# Mutations in a minibinder against methylmalonyl-CoA epimerase

The target is a bacterial methylmalonyl-CoA epimerase, an enzyme that interconverts the two epimers of methylmalonyl-CoA.

Target sequence: MFGRIDHIGVAVEDIDAAIELYRDGFGMELAHRETVESQGVEAVLLDVGDGHVELLAPLGPDTPVGKYLAKNGTGLHHVAYAVDDIDSALEKIAAAGIQLIDSEPRVGIRDSRVAFLHPRSTGGVLTEIVEPAGGH

The site spans strands, helices and loops of the target. It combines nonpolar side chains, including P64, I101, F116 and L126, with polar and charged ones such as Q39, K71, D102 and R106.

Starting binder, 63 residues: YTREQVDALFDEAIAIARDLPPEFSTPVAYYYAALGGSTDPEDVKTIKALVAFLKAELAKLNQ

In silico complex, binder last:
Amino acid sequence: MFGRIDHIGVAVEDIDAAIELYRDGFGMELAHRETVESQGVEAVLLDVGDGHVELLAPLGPDTPVGKYLAKNGTGLHHVAYAVDDIDSALEKIAAAGIQLIDSEPRVGIRDSRVAFLHPRSTGGVLTEIVEPAGGH
Amino acid sequence: YTREQVDALFDEAIAIARDLPPEFSTPVAYYYAALGGSTDPEDVKTIKALVAFLKAELAKLNQ
Repeated sequence: MFGRIDHIGVAVEDIDAAIELYRDGFGMELAHRETVESQGVEAVLLDVGDGHVELLAPLGPDTPVGKYLAKNGTGLHHVAYAVDDIDSALEKIAAAGIQLIDSEPRVGIRDSRVAFLHPRSTGGVLTEIVEPAGGH
Repeated sequence: YTREQVDALFDEAIAIARDLPPEFSTPVAYYYAALGGSTDPEDVKTIKALVAFLKAELAKLNQ
């Protein structure tokens, strides 16, 4: 079902300090930086092999990641697994009794198709399923 | 609030988000990552505000 880890999401307070650690300290290449107002975050992707580290910094305290940091501090926020066919994967996941947040795939970054699983069915870990954009 | 009551609020948020444009599901998922499992009254207030926000967005689409 899953071919690889597509990315891990890491909640951080200071996006610039986190970039200094991952890009300059670990030598990861910064692939993308974007402010996503609808989600209340600034997101940064850093390449690691064929996957990514996704840094998430809140745009304010009254945002989902802002609340995450207030409750949990900095740390691992979510994991995303890559699949070849997200429709087939979601059918198998649902048939196994695993609950979904997204009942159908939605458009993610770089024209991917994505869906979140319900953390109560995944041991409390927010889990994302990603079908990378087709063709390449 | 009980764990079950909080779970029901998140279930309601998820159901409303499914009737909204797809970008609304990410905030719901992220709020669950932050506050899932909490019965703290301030956290429940935030979850209720999320549900109210989603209902208002759905009402705008139905006008």

The binder's second helix supplies most of the starting interface, with further contacts from its first and third helices. All structures and outcomes described here are computational predictions, untested by experiment.

## 1. P27→K

The P27→K variant is predicted to bind the target better than the starting design. In the binder's second helix, proline only grazes target S38 and P64. Lysine hydrogen-bonds to the backbone of target S38, and the backbones of binder K27 and E23 now bond to target Q39. Together, these bonds plausibly outweigh contacts lost by binder T26 and Y30. This variant becomes the working design.

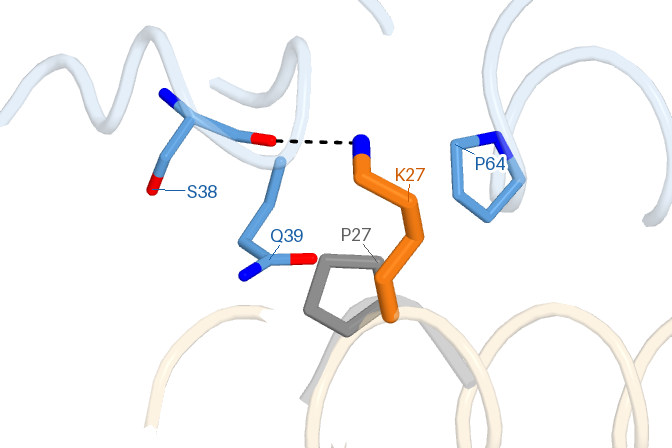
P27→K near target S38, Q39 and P64, with the old side chain in gray, the new one in orange and target residues in blue. Throughout, dashed lines are the polar contacts of just the one model drawn; the text goes by what most predictions agree on, which may be fewer bonds.

## 2. A34→M

Predicted affinity following A34→M turns out far lower. Alanine, in the second helix, rests against target K67 and Y68, whereas the methionine variant cannot be placed reliably on the target. The space may be too tight for a long side chain, and A34 stays.

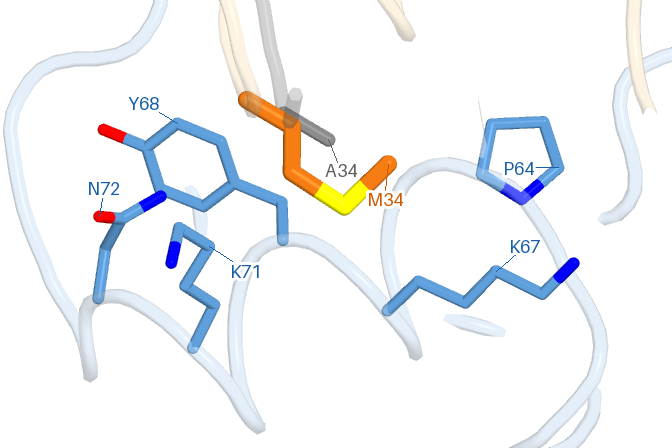
A34→M with target P64, K67, Y68, K71 and N72.

## 3. K27→A

In the prediction, the K27→A variant looks like a worse binder than the working design. Alanine keeps the backbone bond to target Q39, but its methyl group cannot replace lysine's bond to target S38. Hydrogen bonds from binder S25 to target R106 and from binder S38 to target K71 also disappear, suggesting effects beyond the mutated position.

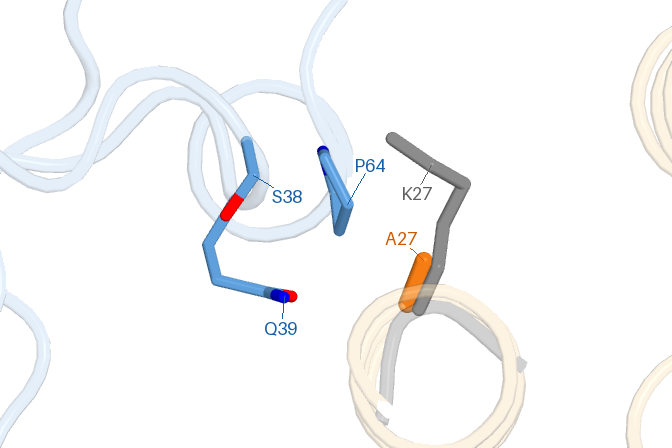
K27→A beside target S38, Q39 and P64.

## 4. A29→I

The A29→I variant is expected to bind the target far worse. Isoleucine retains this second-helix position's packing against target F116 and L126 and also reaches I101. However, binder R18 loses its contacts with target L100 and S103, and target R106 bonds to binder T26 in place of S25. The branched side chain may wedge the surfaces apart, costing more than its added nonpolar contact returns.

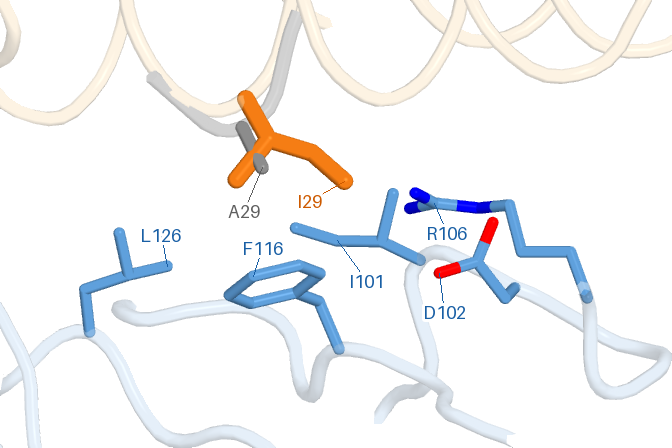
A29→I among target I101, D102, R106, F116 and L126.

## 5. L35→Y

Computed affinity following L35→Y turns out lower. Leucine, late in the second helix, makes only glancing contact with target K71, while tyrosine lies against K67 and K71. Other contacts appear, including a bond from binder D11 to target H118, but binder S25 releases target R106 and binder K27 releases target S38. Accommodating the ring may shift the binder away from more useful interactions.

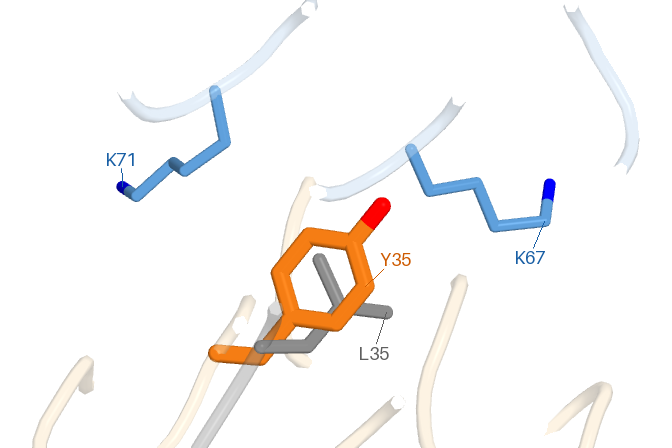
L35→Y next to target K67 and K71.

## 6. A17→S

As modelled, the A17→S variant looks like a better binder than the working design. Alanine in the first helix just brushes target R106, and serine has no consistent contact with the target, so the contacts do not explain the gain. The working design now carries S17 along with K27.

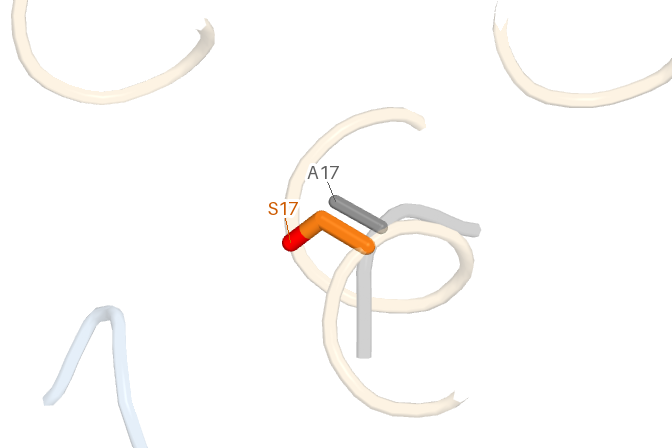
A17→S, with no target residue close enough to be drawn.

## 7. R18→E

The R18→E variant is predicted to bind the target worse. From the first helix, arginine hydrogen-bonds to the backbone of target L100 and I101 and leans on S103. Glutamate merely skims I101 and S103. It is shorter and cannot donate hydrogen bonds to backbone carbonyls, which probably accounts for the decline.

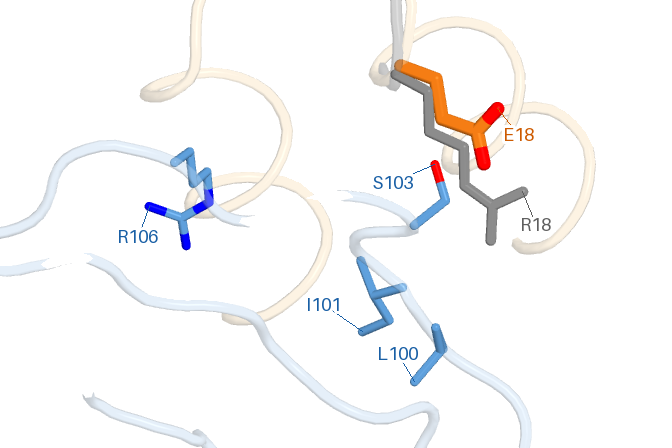
R18→E with target L100, I101, S103 and R106.

## 8. P22→E

Modelled affinity following P22→E turns out essentially unchanged. Proline, at the start of the second helix, sits against target R106. Glutamate keeps that contact, extends to target V107 and hydrogen-bonds to its backbone. The cost of ordering and partly desolvating a flexible, charged side chain may cancel the benefit. The working design keeps P22.

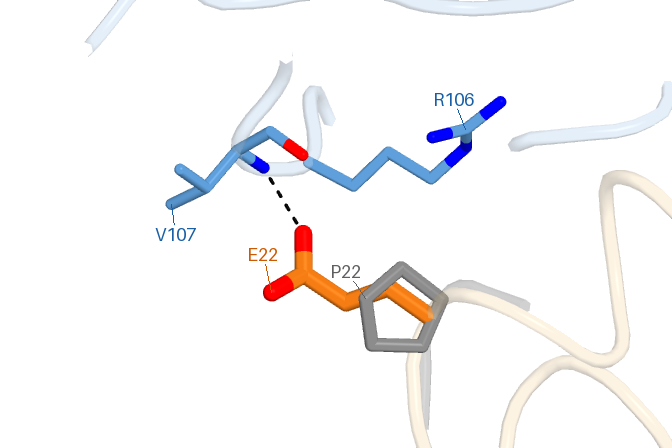
P22→E beside target R106 and V107.

## 9. Y32→Q

The Y32→Q variant looks, by prediction, like a worse binder than the working design. Either residue at this second-helix position meets target H118 and P119, so no lost partner explains the result. A flat aromatic ring may simply cover histidine and proline better than a flexible amide does.

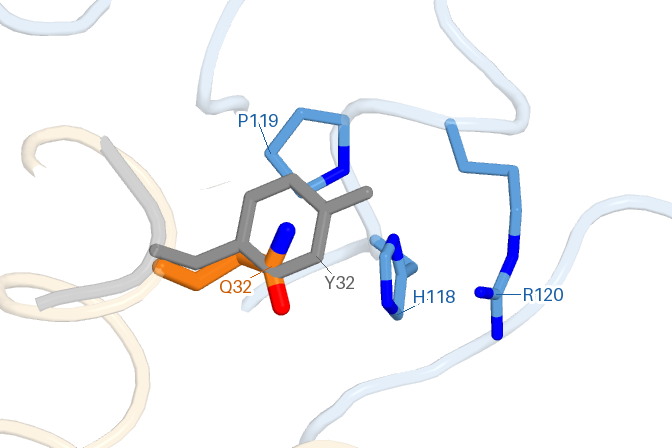
Y32→Q with target H118, P119 and R120.

## 10. L20→Y

The L20→Y variant is computed to bind the target worse. Leucine lies in the loop between the binder's first and second helices and has no lasting contact with the target. With tyrosine, the backbone here hydrogen-bonds to target R106. That added bond does not account for the decline, which might instead arise within the binder's loop.

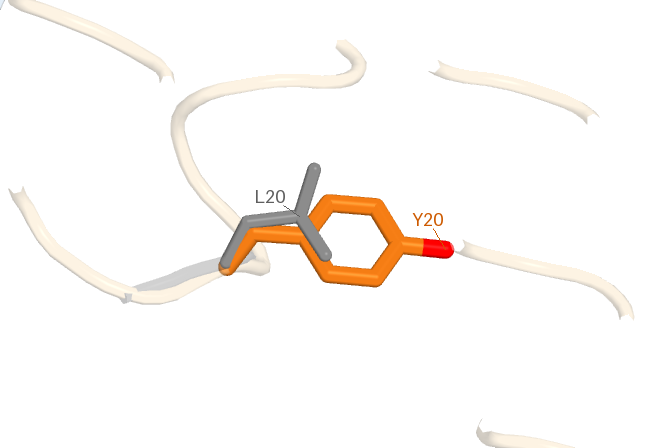
L20→Y, with no target residue near enough to appear.

## 11. S25→K

Expected affinity following S25→K turns out far lower. Serine, in the second helix, hydrogen-bonds to the oppositely charged target residues D102 and R106. Lysine presses against D102 but makes neither bond, and binder Y31 loses target T63, although binder Y30 gains target F116. A long, positive side chain probably fits poorly in this space beside a target arginine.

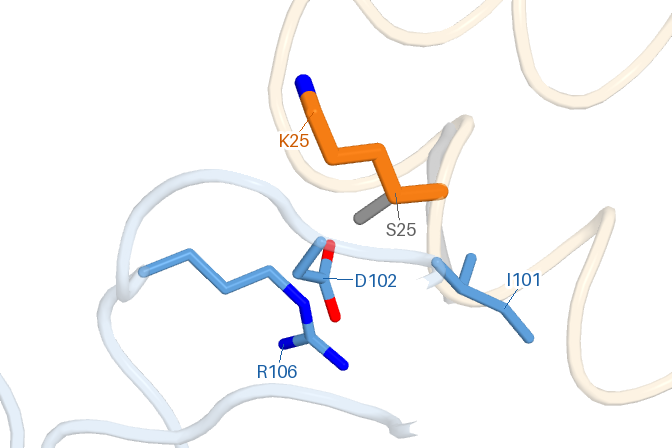
S25→K near target I101, D102 and R106.

## 12. K27→N

As computed, the K27→N variant looks like a worse binder than the working design. Asparagine still bonds to the backbone of target S38 and rests against Q39, but the backbones of binder residues 23 and 27 no longer bond to Q39. Taken with the alanine result, this suggests that lysine's length lets it reach target S38 while leaving the helix aligned with Q39.

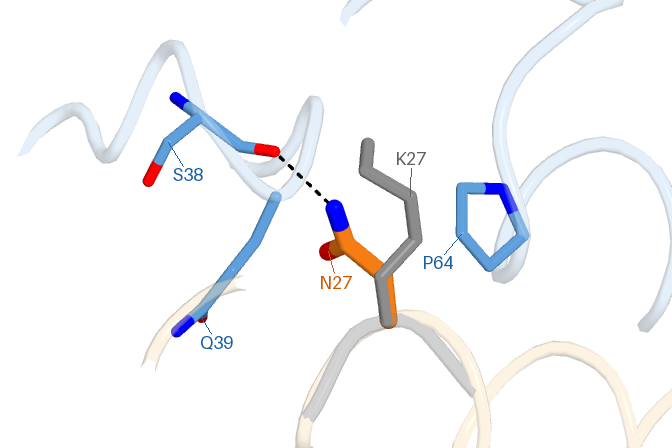
K27→N with target S38, Q39 and P64.

## 13. L35→K

The L35→K variant is predicted to bind the target far worse. Leucine has only marginal contact with target K67 and K71, yet replacing it with lysine leaves no dependable bound arrangement. Repulsion from those target lysines is one possible cause. Since tyrosine is also unfavorable, leucine may help support the binder's own packing.

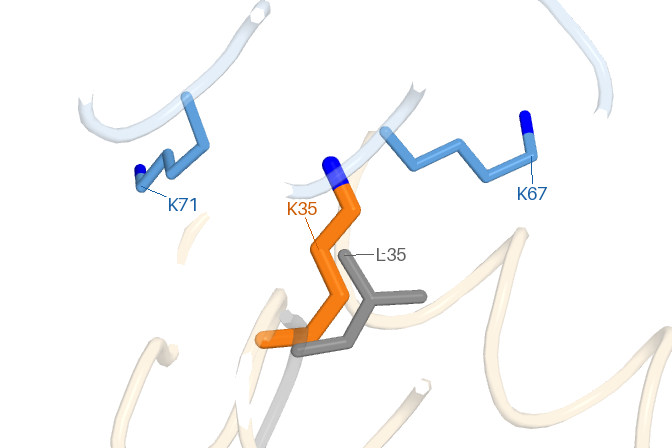
L35→K beside target K67 and K71.

## 14. R18→K

Computed affinity following R18→K turns out lower. Lysine preserves the positive charge but loses arginine's bonds to the backbone of target L100 and I101, keeping only faint contact with I101 and S103. Charge alone appears insufficient, and the reach and spread of donors in arginine's guanidinium group probably matter more.

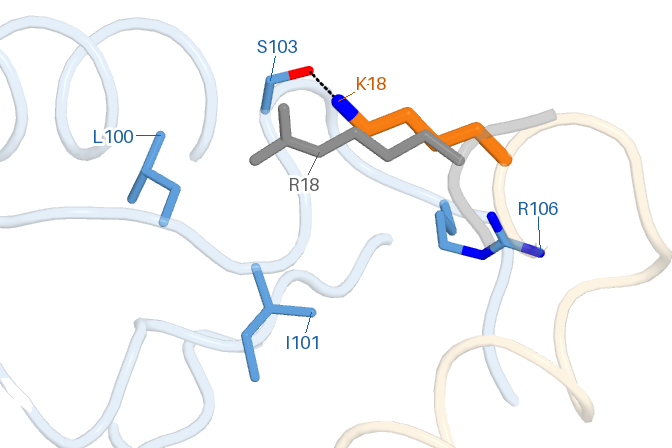
R18→K near target L100, I101, S103 and R106.

## 15. T26→R

In the prediction, the T26→R variant looks like a better binder than the working design. Arginine preserves threonine's packing from the second helix against target Q39 and F116 and adds a salt bridge to E128, on a target strand. Binder Y30 also gains contact with target F116. Pairing with a carboxylate beyond threonine's reach is the likely benefit. R26 joins S17 and K27 in the working design.

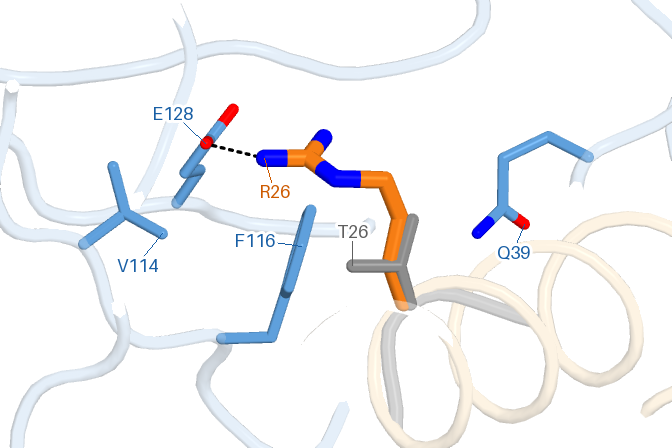
T26→R among target Q39, V114, F116 and E128.

## 16. S25→D

The S25→D variant is expected to bind the target far worse. Where serine bonds to both target D102 and R106, aspartate forms a salt bridge with R106 but brings its negative charge close to D102. Binder R26 also loses its salt bridge to target E128, and binder E23 comes away from target S38. As lysine fares badly too, this position seems to need a small, neutral side chain.

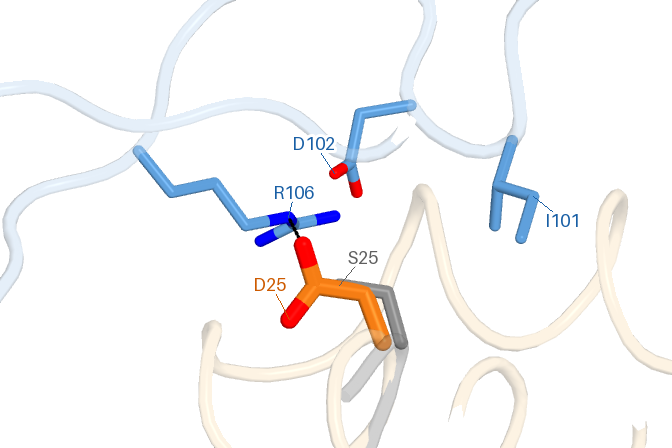
S25→D with target I101, D102 and R106.

## 17. R18→H

Predicted affinity following R18→H turns out lower. Histidine retains arginine's bond to the backbone of target I101 but misses L100 and S103. Target R106 bonds to the backbone of binder P21 and lets go of S25, while binder Y30 and A33 lose some packing. Like glutamate and lysine, histidine seems unable to span this stretch of target backbone.

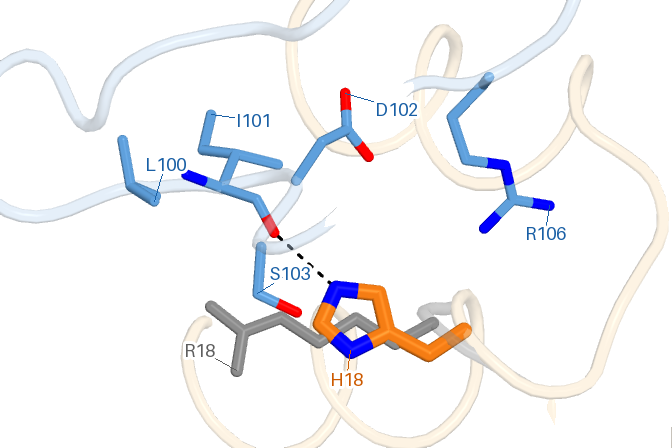
R18→H alongside target L100, I101, D102, S103 and R106.

## 18. A34→M

Modelled again, now with S17 and R26 present, the A34→M variant looks like a far worse binder than the working design. Alanine's fit against target K67 and Y68 once more gives way to an uncertain placement of the binder. The intervening mutations do not rescue methionine, consistent with a local limit on size.

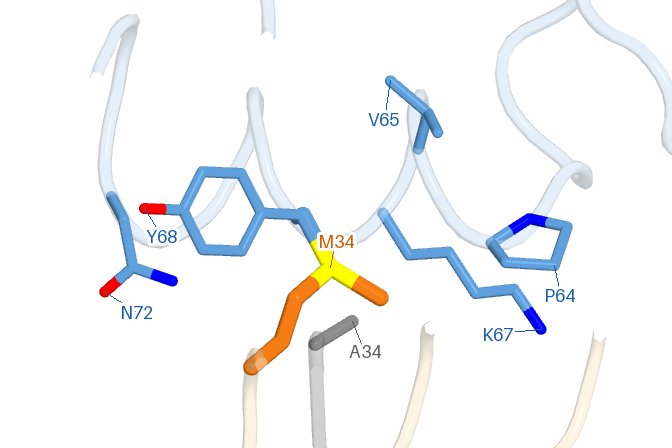
A34→M with target P64, V65, K67, Y68 and N72.

## 19. I14→L

The I14→L variant is predicted to bind the target far worse. Both isomers contact target I101 from the first helix. With leucine, however, binder R18 loses target L100 and S103, and binder S25 loses its bond to target R106. The same losses accompany A29→I, suggesting that the shape of the packing around target I101 positions the neighboring hydrogen bonds. I14 is retained.

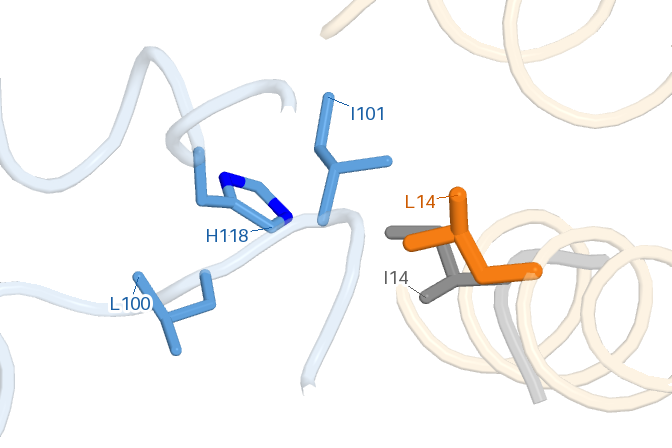
I14→L near target L100, I101 and H118.

## The final design

The best design combines A17→S, T26→R and P27→K. It is predicted to bind far better than the starting design, and its interface is modelled with confidence.

Final sequence: YTREQVDALFDEAIAISRDLPPEFSRKVAYYYAALGGSTDPEDVKTIKALVAFLKAELAKLNQ

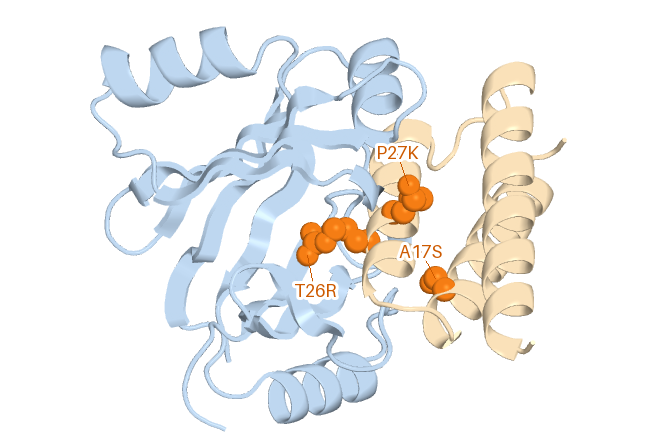
The final complex, with the target in pale blue, the binder in pale orange and side chains that differ from the start as orange spheres.

## What the target wants from a binder

The predictions favor a helix that lies closely over target F116 and L126, with small side chains at binder positions 29 and 34 and an aromatic ring at 32 against target H118 and P119. Binder Y30, Y31 and A33 extend this packing, and binder D7 and D43 form salt bridges with target R120 and K71, respectively, although no variant tests these positions.

Around that surface, the favored polar residues match their partners in reach as well as chemistry. Binder R18 bonds to the backbone of target L100 and I101, binder R26 pairs with target E128, and binder K27 engages target S38 and Q39. A small, neutral serine at binder position 25 suits the space between target D102 and R106. The predictions also prefer isoleucine at binder position 14 and, for reasons the contacts leave open, binder S17, L20 and L35.

They disfavor added bulk at binder positions 29 and 34, either charge at 25, lysine or tyrosine at 35, and shorter replacements at 18 and 27. Even conservative exchanges such as I14→L and R18→K lower predicted binding. New contacts are most promising when they leave the hydrogen bonds of binder R18, S25 and K27 in place.